# Nanobody substitutions at a CoiA nuclease-like domain-containing protein

Target, competence protein CoiA nuclease-like domain-containing protein (possibly a single domain): MPLTAKRRSTGEVICVLDYEDPRRDLPADDLVCPHCGEPMILRAGPLRAAHFAHRRRCAYEGWYERETPEHRAFKEAVWRYLNRAPFWEEGRVELEVPVPEARRVADLLVTFPNGWRVAHECQVSRIGLGELRARSRAYLDAGVDVVWWFTRERLREARKWLPEWLLRFQGVILEAYIQLVREEPRSL

Starting nanobody (VHH): QVQLQESGGGLVQAGGSLRLSCAASGQGVLIYTMGWFRQAPGKEREFVALILWLFGDTYYADSVQGRFTISRDNAETTVYLQMNSLKPEDTAVYYCAALALNYRGGPRLKVYWGQGTQVTVSS

Co-folded model of the target and the binder:
């Protein structure tokens, strides 16, 4: 459930979270994927959180985790946290940013005034340590630090190897809840 | 720069309790995680407990589960380790660690370590 689209007419990348009433404020027929350029539709209603959807499979599929309601909620929770905290005042927080050198679309990217970039990856699907290391190395080789966010279930499954990984300077692993998705589906 | 200051170590009899404290300080720093590790003589440094800063979730090594409790002061960047039912095998230097981002200085996202505090549990 992507949170960003591009206006075809202007080239402006827009975020659905910046609009109180997306149906009123966004053009239904001027939305394309910021990455592959294919048409997108706005989905919004009283029972689902507003988001964009492809009509076709995205050419950048595999550069990011497959979009599910849980993944969208996780990205929003991290986005709200990063934008609320005064200690992030100097970082620009962007959603769904391509990092071509890493062959990834970062779930969030924070860019600081000194040019540092930190990717924030919201991992909902299962991942093994080998894949985690490989994806972390791809970011680091591209000059981008990475922070990993896991659900409670993913952290329970990885508990034997995850604490030892925290000792390594290759990447950072954090946990976040997506309980809003489970307890209050209308908040999505 | 993140600076970590530990306190609360000492000598205690088996079955006793100690409370370790670690205060983090520094400007332009975002804390993601704080925790405790320990190193006994001749052994590798091992994980003891950690607390994730965003939601306050806690994790423990199997060897201390149920005996040790990590907590934090939300208003200050301070973490505590309450150690109960201490055993001689808990004897080690205990290190505070913080995973932090220094967004106003040099390199950037890393684990910072305290100087360590000795905990000795006598039988």

The site spans target helices, strands and loops, mixing aromatic, aliphatic and charged side chains. All structures and binding outcomes are predictions from a modeled interface, not measurements. Numbering is sequential along each chain, without an antibody scheme. Substituted residues belong to the binder, and their contact partners to the target.

## The three binding loops

The first candidate combines leucine 30 to tyrosine and threonine 33 to alanine in CDR1, leucine 54 to phenylalanine in CDR2, and proline 107 to glycine in CDR3. The starting nanobody cannot be placed reliably, so its contacts are unknown. Under these substitutions, predicted affinity goes up, and the candidate becomes the running best. Tyr30 lies against target Phe87 and Trp88, and Phe54 against Tyr81 and Trp149, while Ala33 and Gly107 make little or no contact. Aromatic packing plausibly anchors the complex, although no substitution is tested separately.

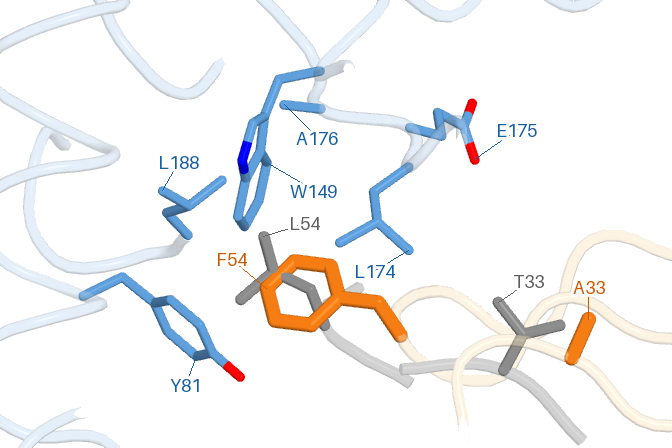
Leucine 54 to phenylalanine and threonine 33 to alanine (old side chains gray, new orange), with target residues including Tyr81 and Trp149 (blue). The close-ups each come from a single predicted structure, whose polar contacts are dashed; the discussion ignores those that don't recur across predictions.

Tyrosine 103 to leucine replaces a CDR3 ring that contacts target Phe87, Glu90, Phe112 and Trp116. The tyrosine also hydrogen-bonds to Glu90 and has a backbone hydrogen bond with Asn114. This variant is predicted to lose affinity. Leu103 retains only Phe112, suggesting that this partly polar patch needs a broad ring, a hydroxyl or both.

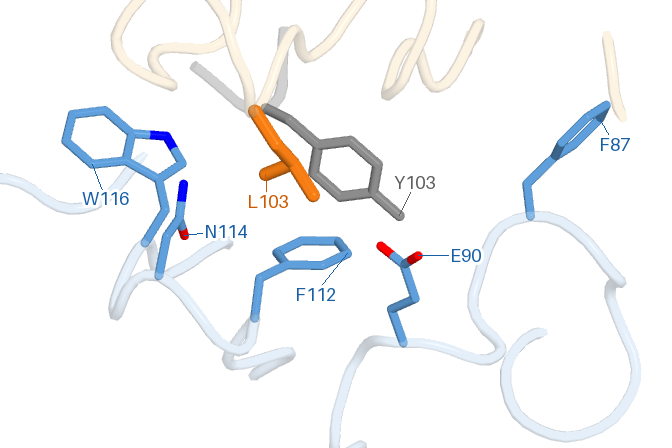
Tyrosine 103 to leucine, with target Phe87, Glu90 and Phe112.

Next come leucine 50 to phenylalanine, leucine 52 to glycine and phenylalanine 55 to glutamine in CDR2, with leucine 109 to glutamine in CDR3. The original residues respectively contact target Pro163 and Leu167; Leu155; Glu175 and Ala176; and Gln170 through Val172. The result is predicted to be a far looser binder than the running best. No dependable pose emerges, perhaps because several nonpolar contacts are disturbed at once.

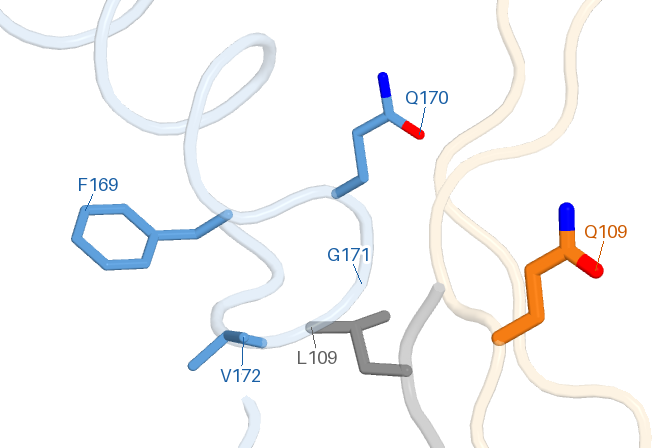
Leucine 109 to glutamine, with target Gln170, Gly171 and Val172.

Arginine 108 to phenylalanine alters a CDR3 residue that only grazes target Gly143, Val144 and Asp145. With this substitution, the complex is expected to be far less stable. The binder can no longer be placed, which such sparse contacts do not explain, though attraction to the acidic Asp145 may matter.

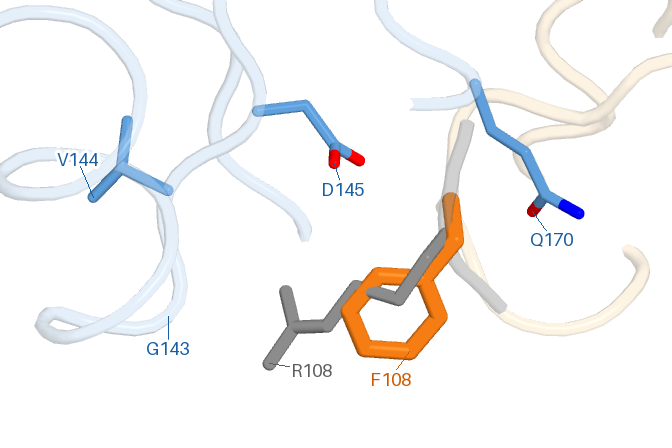
Arginine 108 to phenylalanine, with target Gly143, Val144 and Asp145.

Another candidate joins tyrosine 32 to phenylalanine (CDR1), phenylalanine 55 to methionine, tyrosine 59 to tryptophan (CDR2) and leucine 109 to isoleucine. Beforehand, Tyr32 meets target Trp88, Val147 and Val172; Phe55 meets Glu175 and Ala176; Tyr59 meets Arg159, Leu162 and Pro163; and Leu109 meets Gln170 through Val172. Under these substitutions, computed affinity rises, and all four are carried forward.

The pose shifts, so that Phe32 exchanges target Val172 for Ala176, Met55 reaches Arg182, and Trp59 covers Leu155, Arg159 and Leu162. Ile109 contacts target Leu174 and forms a backbone hydrogen bond with Asp145, while binder Leu50 moves onto Leu162 and Leu166. The benefit may come from this overall reseating.

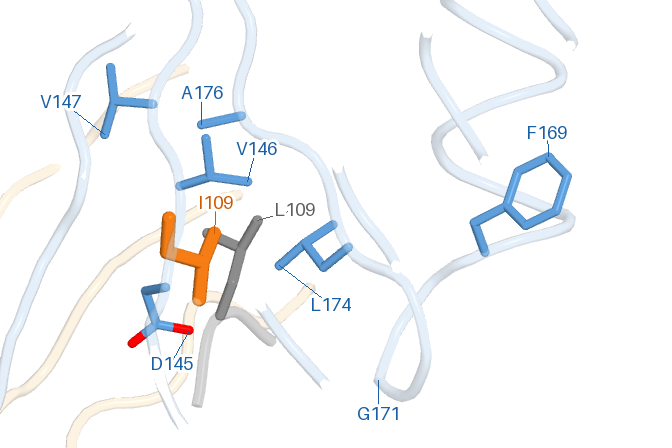
Leucine 109 to isoleucine, with target Asp145, Val147 and Leu174.

## Contacts around target Asp145 and Trp88

Isoleucine 109 to leucine reverts the residue beside target Asp145 and Leu174. The reverted variant loses predicted affinity. Leu109 touches Ile173 instead and lacks the backbone hydrogen bond, and binder Tyr103 loses its bond with target Asn114. Isoleucine's branching near the backbone may help hold CDR3 in a suitable shape.

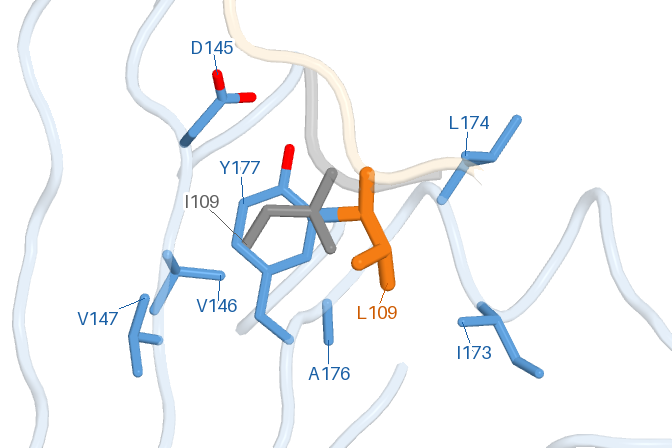
Isoleucine 109 to leucine, with target Asp145, Ile173 and Leu174.

Tyrosine 30 to tryptophan, leucine 50 to alanine, phenylalanine 54 to tyrosine and arginine 104 to glutamine are evaluated together. Tyr30 hydrogen-bonds to target Tyr81 and Gln179, Leu50 contacts Leu162 and Leu166, Phe54 sits among Tyr81, Trp149, Gln179 and Leu188, and Arg104 in CDR3 forms a salt bridge with Glu90. The resulting binder is modeled as much looser than the running best. It lacks a reliable pose, possibly because packing and polar bonds are lost together.

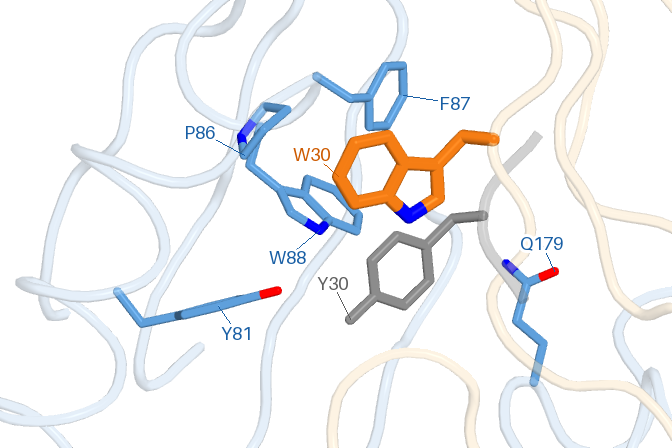
Tyrosine 30 to tryptophan, with target Tyr81, Phe87 and Trp88.

The next set is aspartate 57 to threonine in CDR2, with glycine 107 to arginine, isoleucine 109 to leucine and lysine 110 to arginine in CDR3. Asp57 forms a salt bridge with target Arg152, Gly107 and Ile109 have backbone hydrogen bonds with Trp116 and Asp145 respectively, and Lys110 brushes Leu174. If the binder acquires this set, the modeled complex is less stable. Arg107 skims Asp145 and the others make no lasting contact. Leu109, already unfavorable alone, could account for some of the decline.

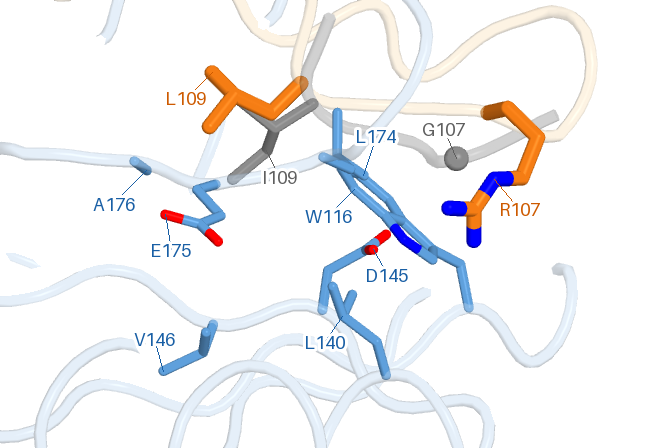
Isoleucine 109 to leucine and glycine 107 to arginine, with target Trp116, Asp145 and Leu174.

## The CDR2 face

Leucine 52 to valine shortens a side chain that rests on target Leu155, Leu162 and Tyr177. Under this substitution, predicted affinity goes down. Val52 only grazes Leu174, Glu175 and Ala176, and is probably too short to reach the helical leucines.

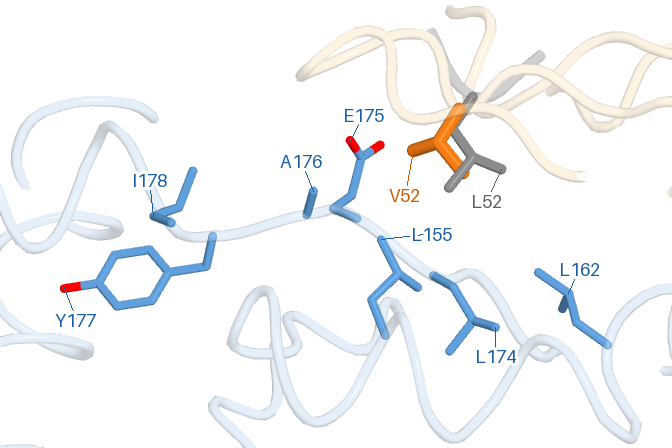
Leucine 52 to valine, with target Leu155, Leu162 and Tyr177.

Phenylalanine 54 to leucine removes the ring lying among target Tyr81, Trp149, Gln179 and Leu188. The variant roughly keeps its predicted affinity, and the running best stands. Leu54 still meets Tyr81 and Trp149, so nonpolar bulk appears sufficient here.

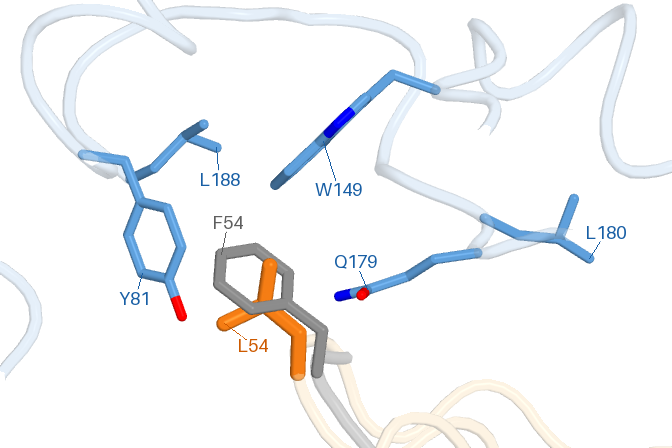
Phenylalanine 54 to leucine, with target Tyr81 and Trp149.

Methionine 55 to tryptophan enlarges the residue against target Arg182. The result is a looser predicted binder than the running best. Trp55 finds Ala176, Tyr177 and Leu188, but the pose moves and binder Arg104 loses its salt bridge with target Glu90. Accommodating the indole seemingly costs interactions elsewhere.

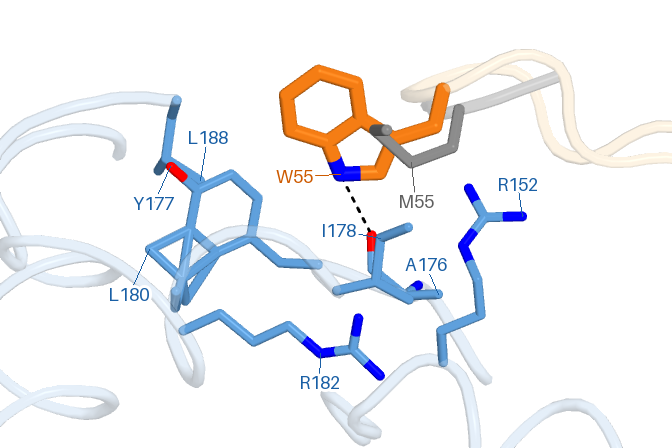
Methionine 55 to tryptophan, with target Tyr177, Arg182 and Leu188.

## CDR1 and its neighbors

Valine 29 to isoleucine and phenylalanine 32 to glutamate accompany phenylalanine 54 to tyrosine and aspartate 57 to phenylalanine. Val29 brushes target Phe87, Phe32 contacts Trp88, Val147 and Ala176, Phe54 adjoins Tyr81 and Trp149, and Asp57 pairs with Arg152. With these substitutions, the complex is predicted to be less stable. In a shifted pose, Glu32 makes only glancing contact, Tyr54 leaves Trp149, and Phe57 lies on Leu155 and Arg156 with no salt bridge. Placing a carboxylate against a nonpolar patch is one plausible cost.

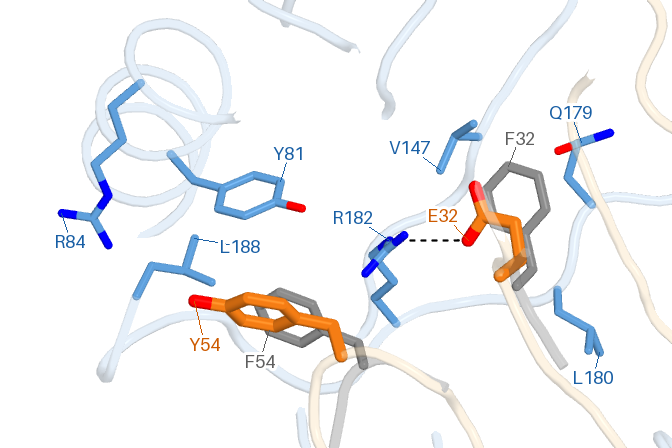
Phenylalanine 54 to tyrosine and phenylalanine 32 to glutamate, with target Tyr81, Val147 and Leu188.

Tyrosine 30 to leucine, phenylalanine 54 to leucine, methionine 55 to phenylalanine and tryptophan 59 to tyrosine restore starting residues at positions facing target Trp88, Trp149, Arg182 and Leu155, respectively. Under these reversions, predicted affinity falls sharply, and no clear pose remains. Because Leu54 is tolerated alone, the other reversions or their combination are likelier causes.

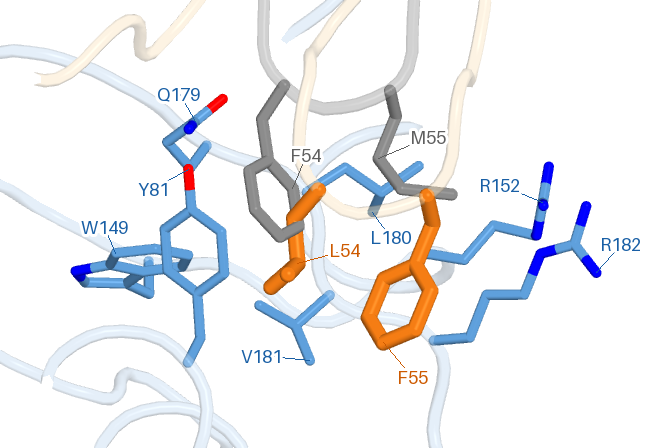
Phenylalanine 54 to leucine and methionine 55 to phenylalanine, with target Tyr81, Trp149 and Arg182.

Tyrosine 30 to isoleucine comes with alanine 33 to tyrosine, tryptophan 59 to leucine and leucine 99 to alanine (CDR3). Tyr30 covers target Phe87 and Trp88, Ala33 has no steady partner, Trp59 spans Leu155, Arg159 and Leu162, and Leu99 meets Leu166, Leu174 and Tyr177. This variant suffers a large predicted loss of affinity. Its placement is uncertain, perhaps because three packing side chains shrink while a small one grows.

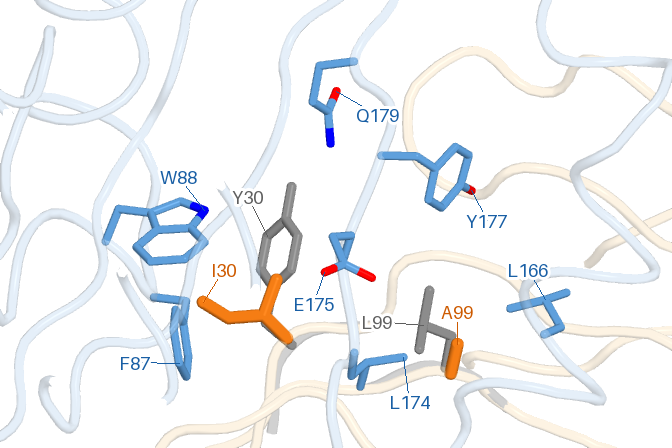
Tyrosine 30 to isoleucine and leucine 99 to alanine, overlaid on the earlier pose, with target Phe87, Trp88 and Tyr177.

Tyrosine 30 to histidine replaces the phenol that lies on target Phe87 and Trp88 and hydrogen-bonds to Tyr81 and Gln179. The result is predicted to bind about as tightly as the running best, which is retained. His30 preserves the packing without those bonds, suggesting that the ring matters more than the hydroxyl.

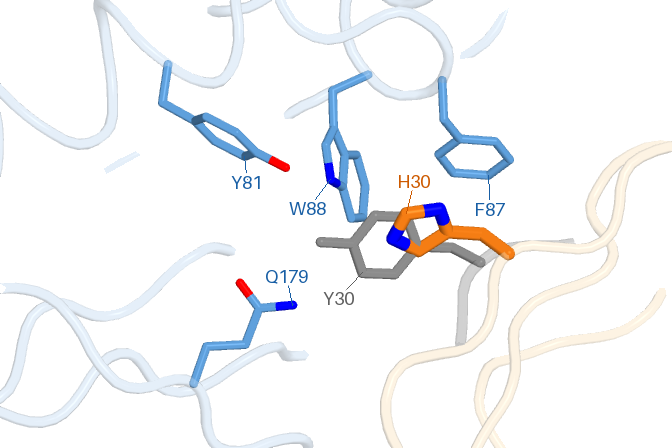
Tyrosine 30 to histidine, with target Tyr81, Phe87, Trp88 and Gln179.

## Nonpolar positions across the loops

Phenylalanine 32 to isoleucine, leucine 52 to isoleucine, leucine 99 to arginine and isoleucine 109 to valine alter residues whose partners include target Trp88, Leu155, Leu166 and Asp145, respectively. Should the binder acquire them, the complex is expected to be less stable. Ile32 disengages, Ile52 keeps only Leu162, and Arg99 and Val109 make marginal contacts. Binder Tyr103 and Arg104 also lose their bonds to target Glu90, so poorer packing may unsettle CDR3 more widely.

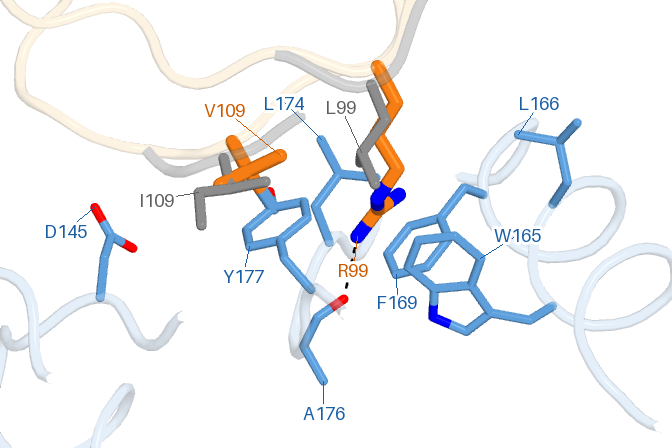
Leucine 99 to arginine and isoleucine 109 to valine, with target Asp145, Trp165 and Leu166.

Leucine 50 to aspartate, leucine 52 to proline and tryptophan 59 to serine replace residues around target Leu162, while isoleucine 109 to lysine replaces the partner of Asp145 and Leu174. Under these substitutions, computed affinity drops steeply. No credible pose is found, probably because charged, polar or backbone-restricting residues suit this largely nonpolar surface poorly.

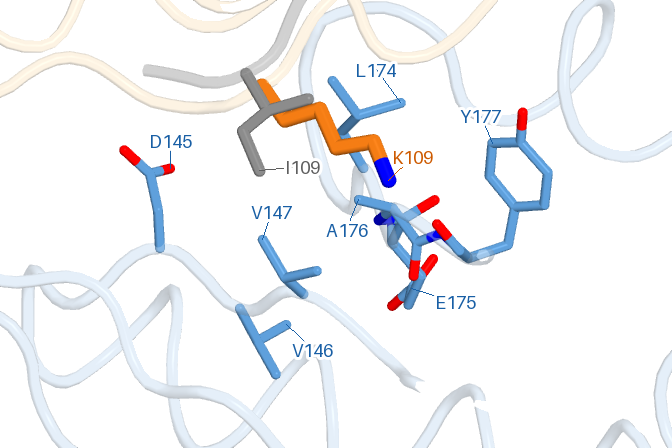
Isoleucine 109 to lysine, overlaid on the earlier pose, with target Asp145 and Leu174.

Tryptophan 53 to phenylalanine trims a CDR2 residue with no persistent target contact. The variant gains predicted affinity and becomes the running best. Phe53 also lacks a steady partner, so its own contacts do not explain the gain. Binder Phe32, Tyr103 and Lys110 now rest against target Tyr177, Pro113 and Leu174, respectively, while some other contacts lapse, consistent with an indirect adjustment of the loops.

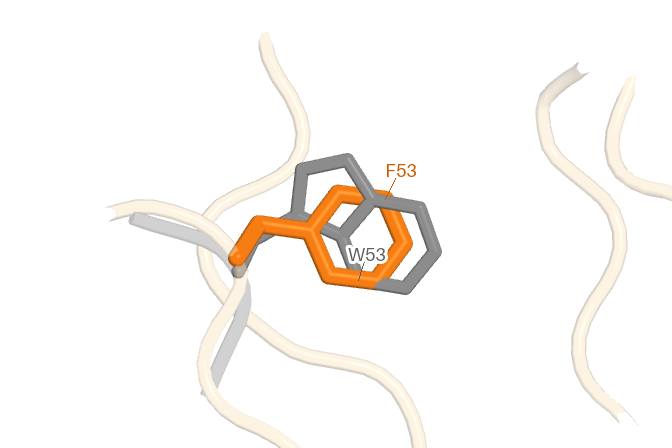
Tryptophan 53 to phenylalanine, with no target residue near enough to draw.

## The complete interface

The best design overall, predicted to bind far better than the start: QVQLQESGGGLVQAGGSLRLSCAASGQGVYIFAMGWFRQAPGKEREFVALILFFMGDTWYADSVQGRFTISRDNAETTVYLQMNSLKPEDTAVYYCAALALNYRGGGRIKVYWGQGTQVTVSS

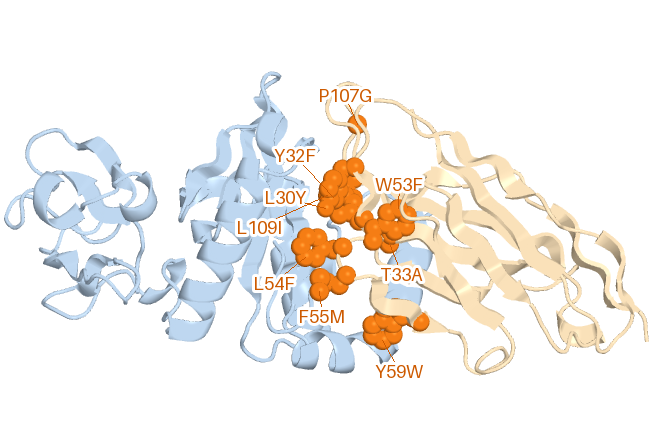
The final complex, with the target pale blue, the binder pale orange and side chains that differ from the start as orange spheres.

This design carries Tyr30, Phe32, Ala33, Phe53, Phe54, Met55, Trp59, Gly107 and Ile109, and its interface is modeled with confidence.

The predictions favor broad nonpolar packing supported by polar anchors. Rings at binder positions 30 and 32 suit the patch around target Trp88, while Leu50, Leu52 and Trp59 meet target leucines. Position 54 accepts phenylalanine or leucine against Tyr81 and Trp149. In CDR3, the predictions favor Tyr103 and Arg104 opposite target Glu90, and Arg108 and Ile109 opposite Asp145, with both arginines forming salt bridges.

Single substitutions argue against valine at 52, tryptophan at 53 or 55, leucine at 103 or 109, and phenylalanine at 108. Combined substitutions argue, less specifically, against adding charge to the nonpolar face or shrinking several packing residues together.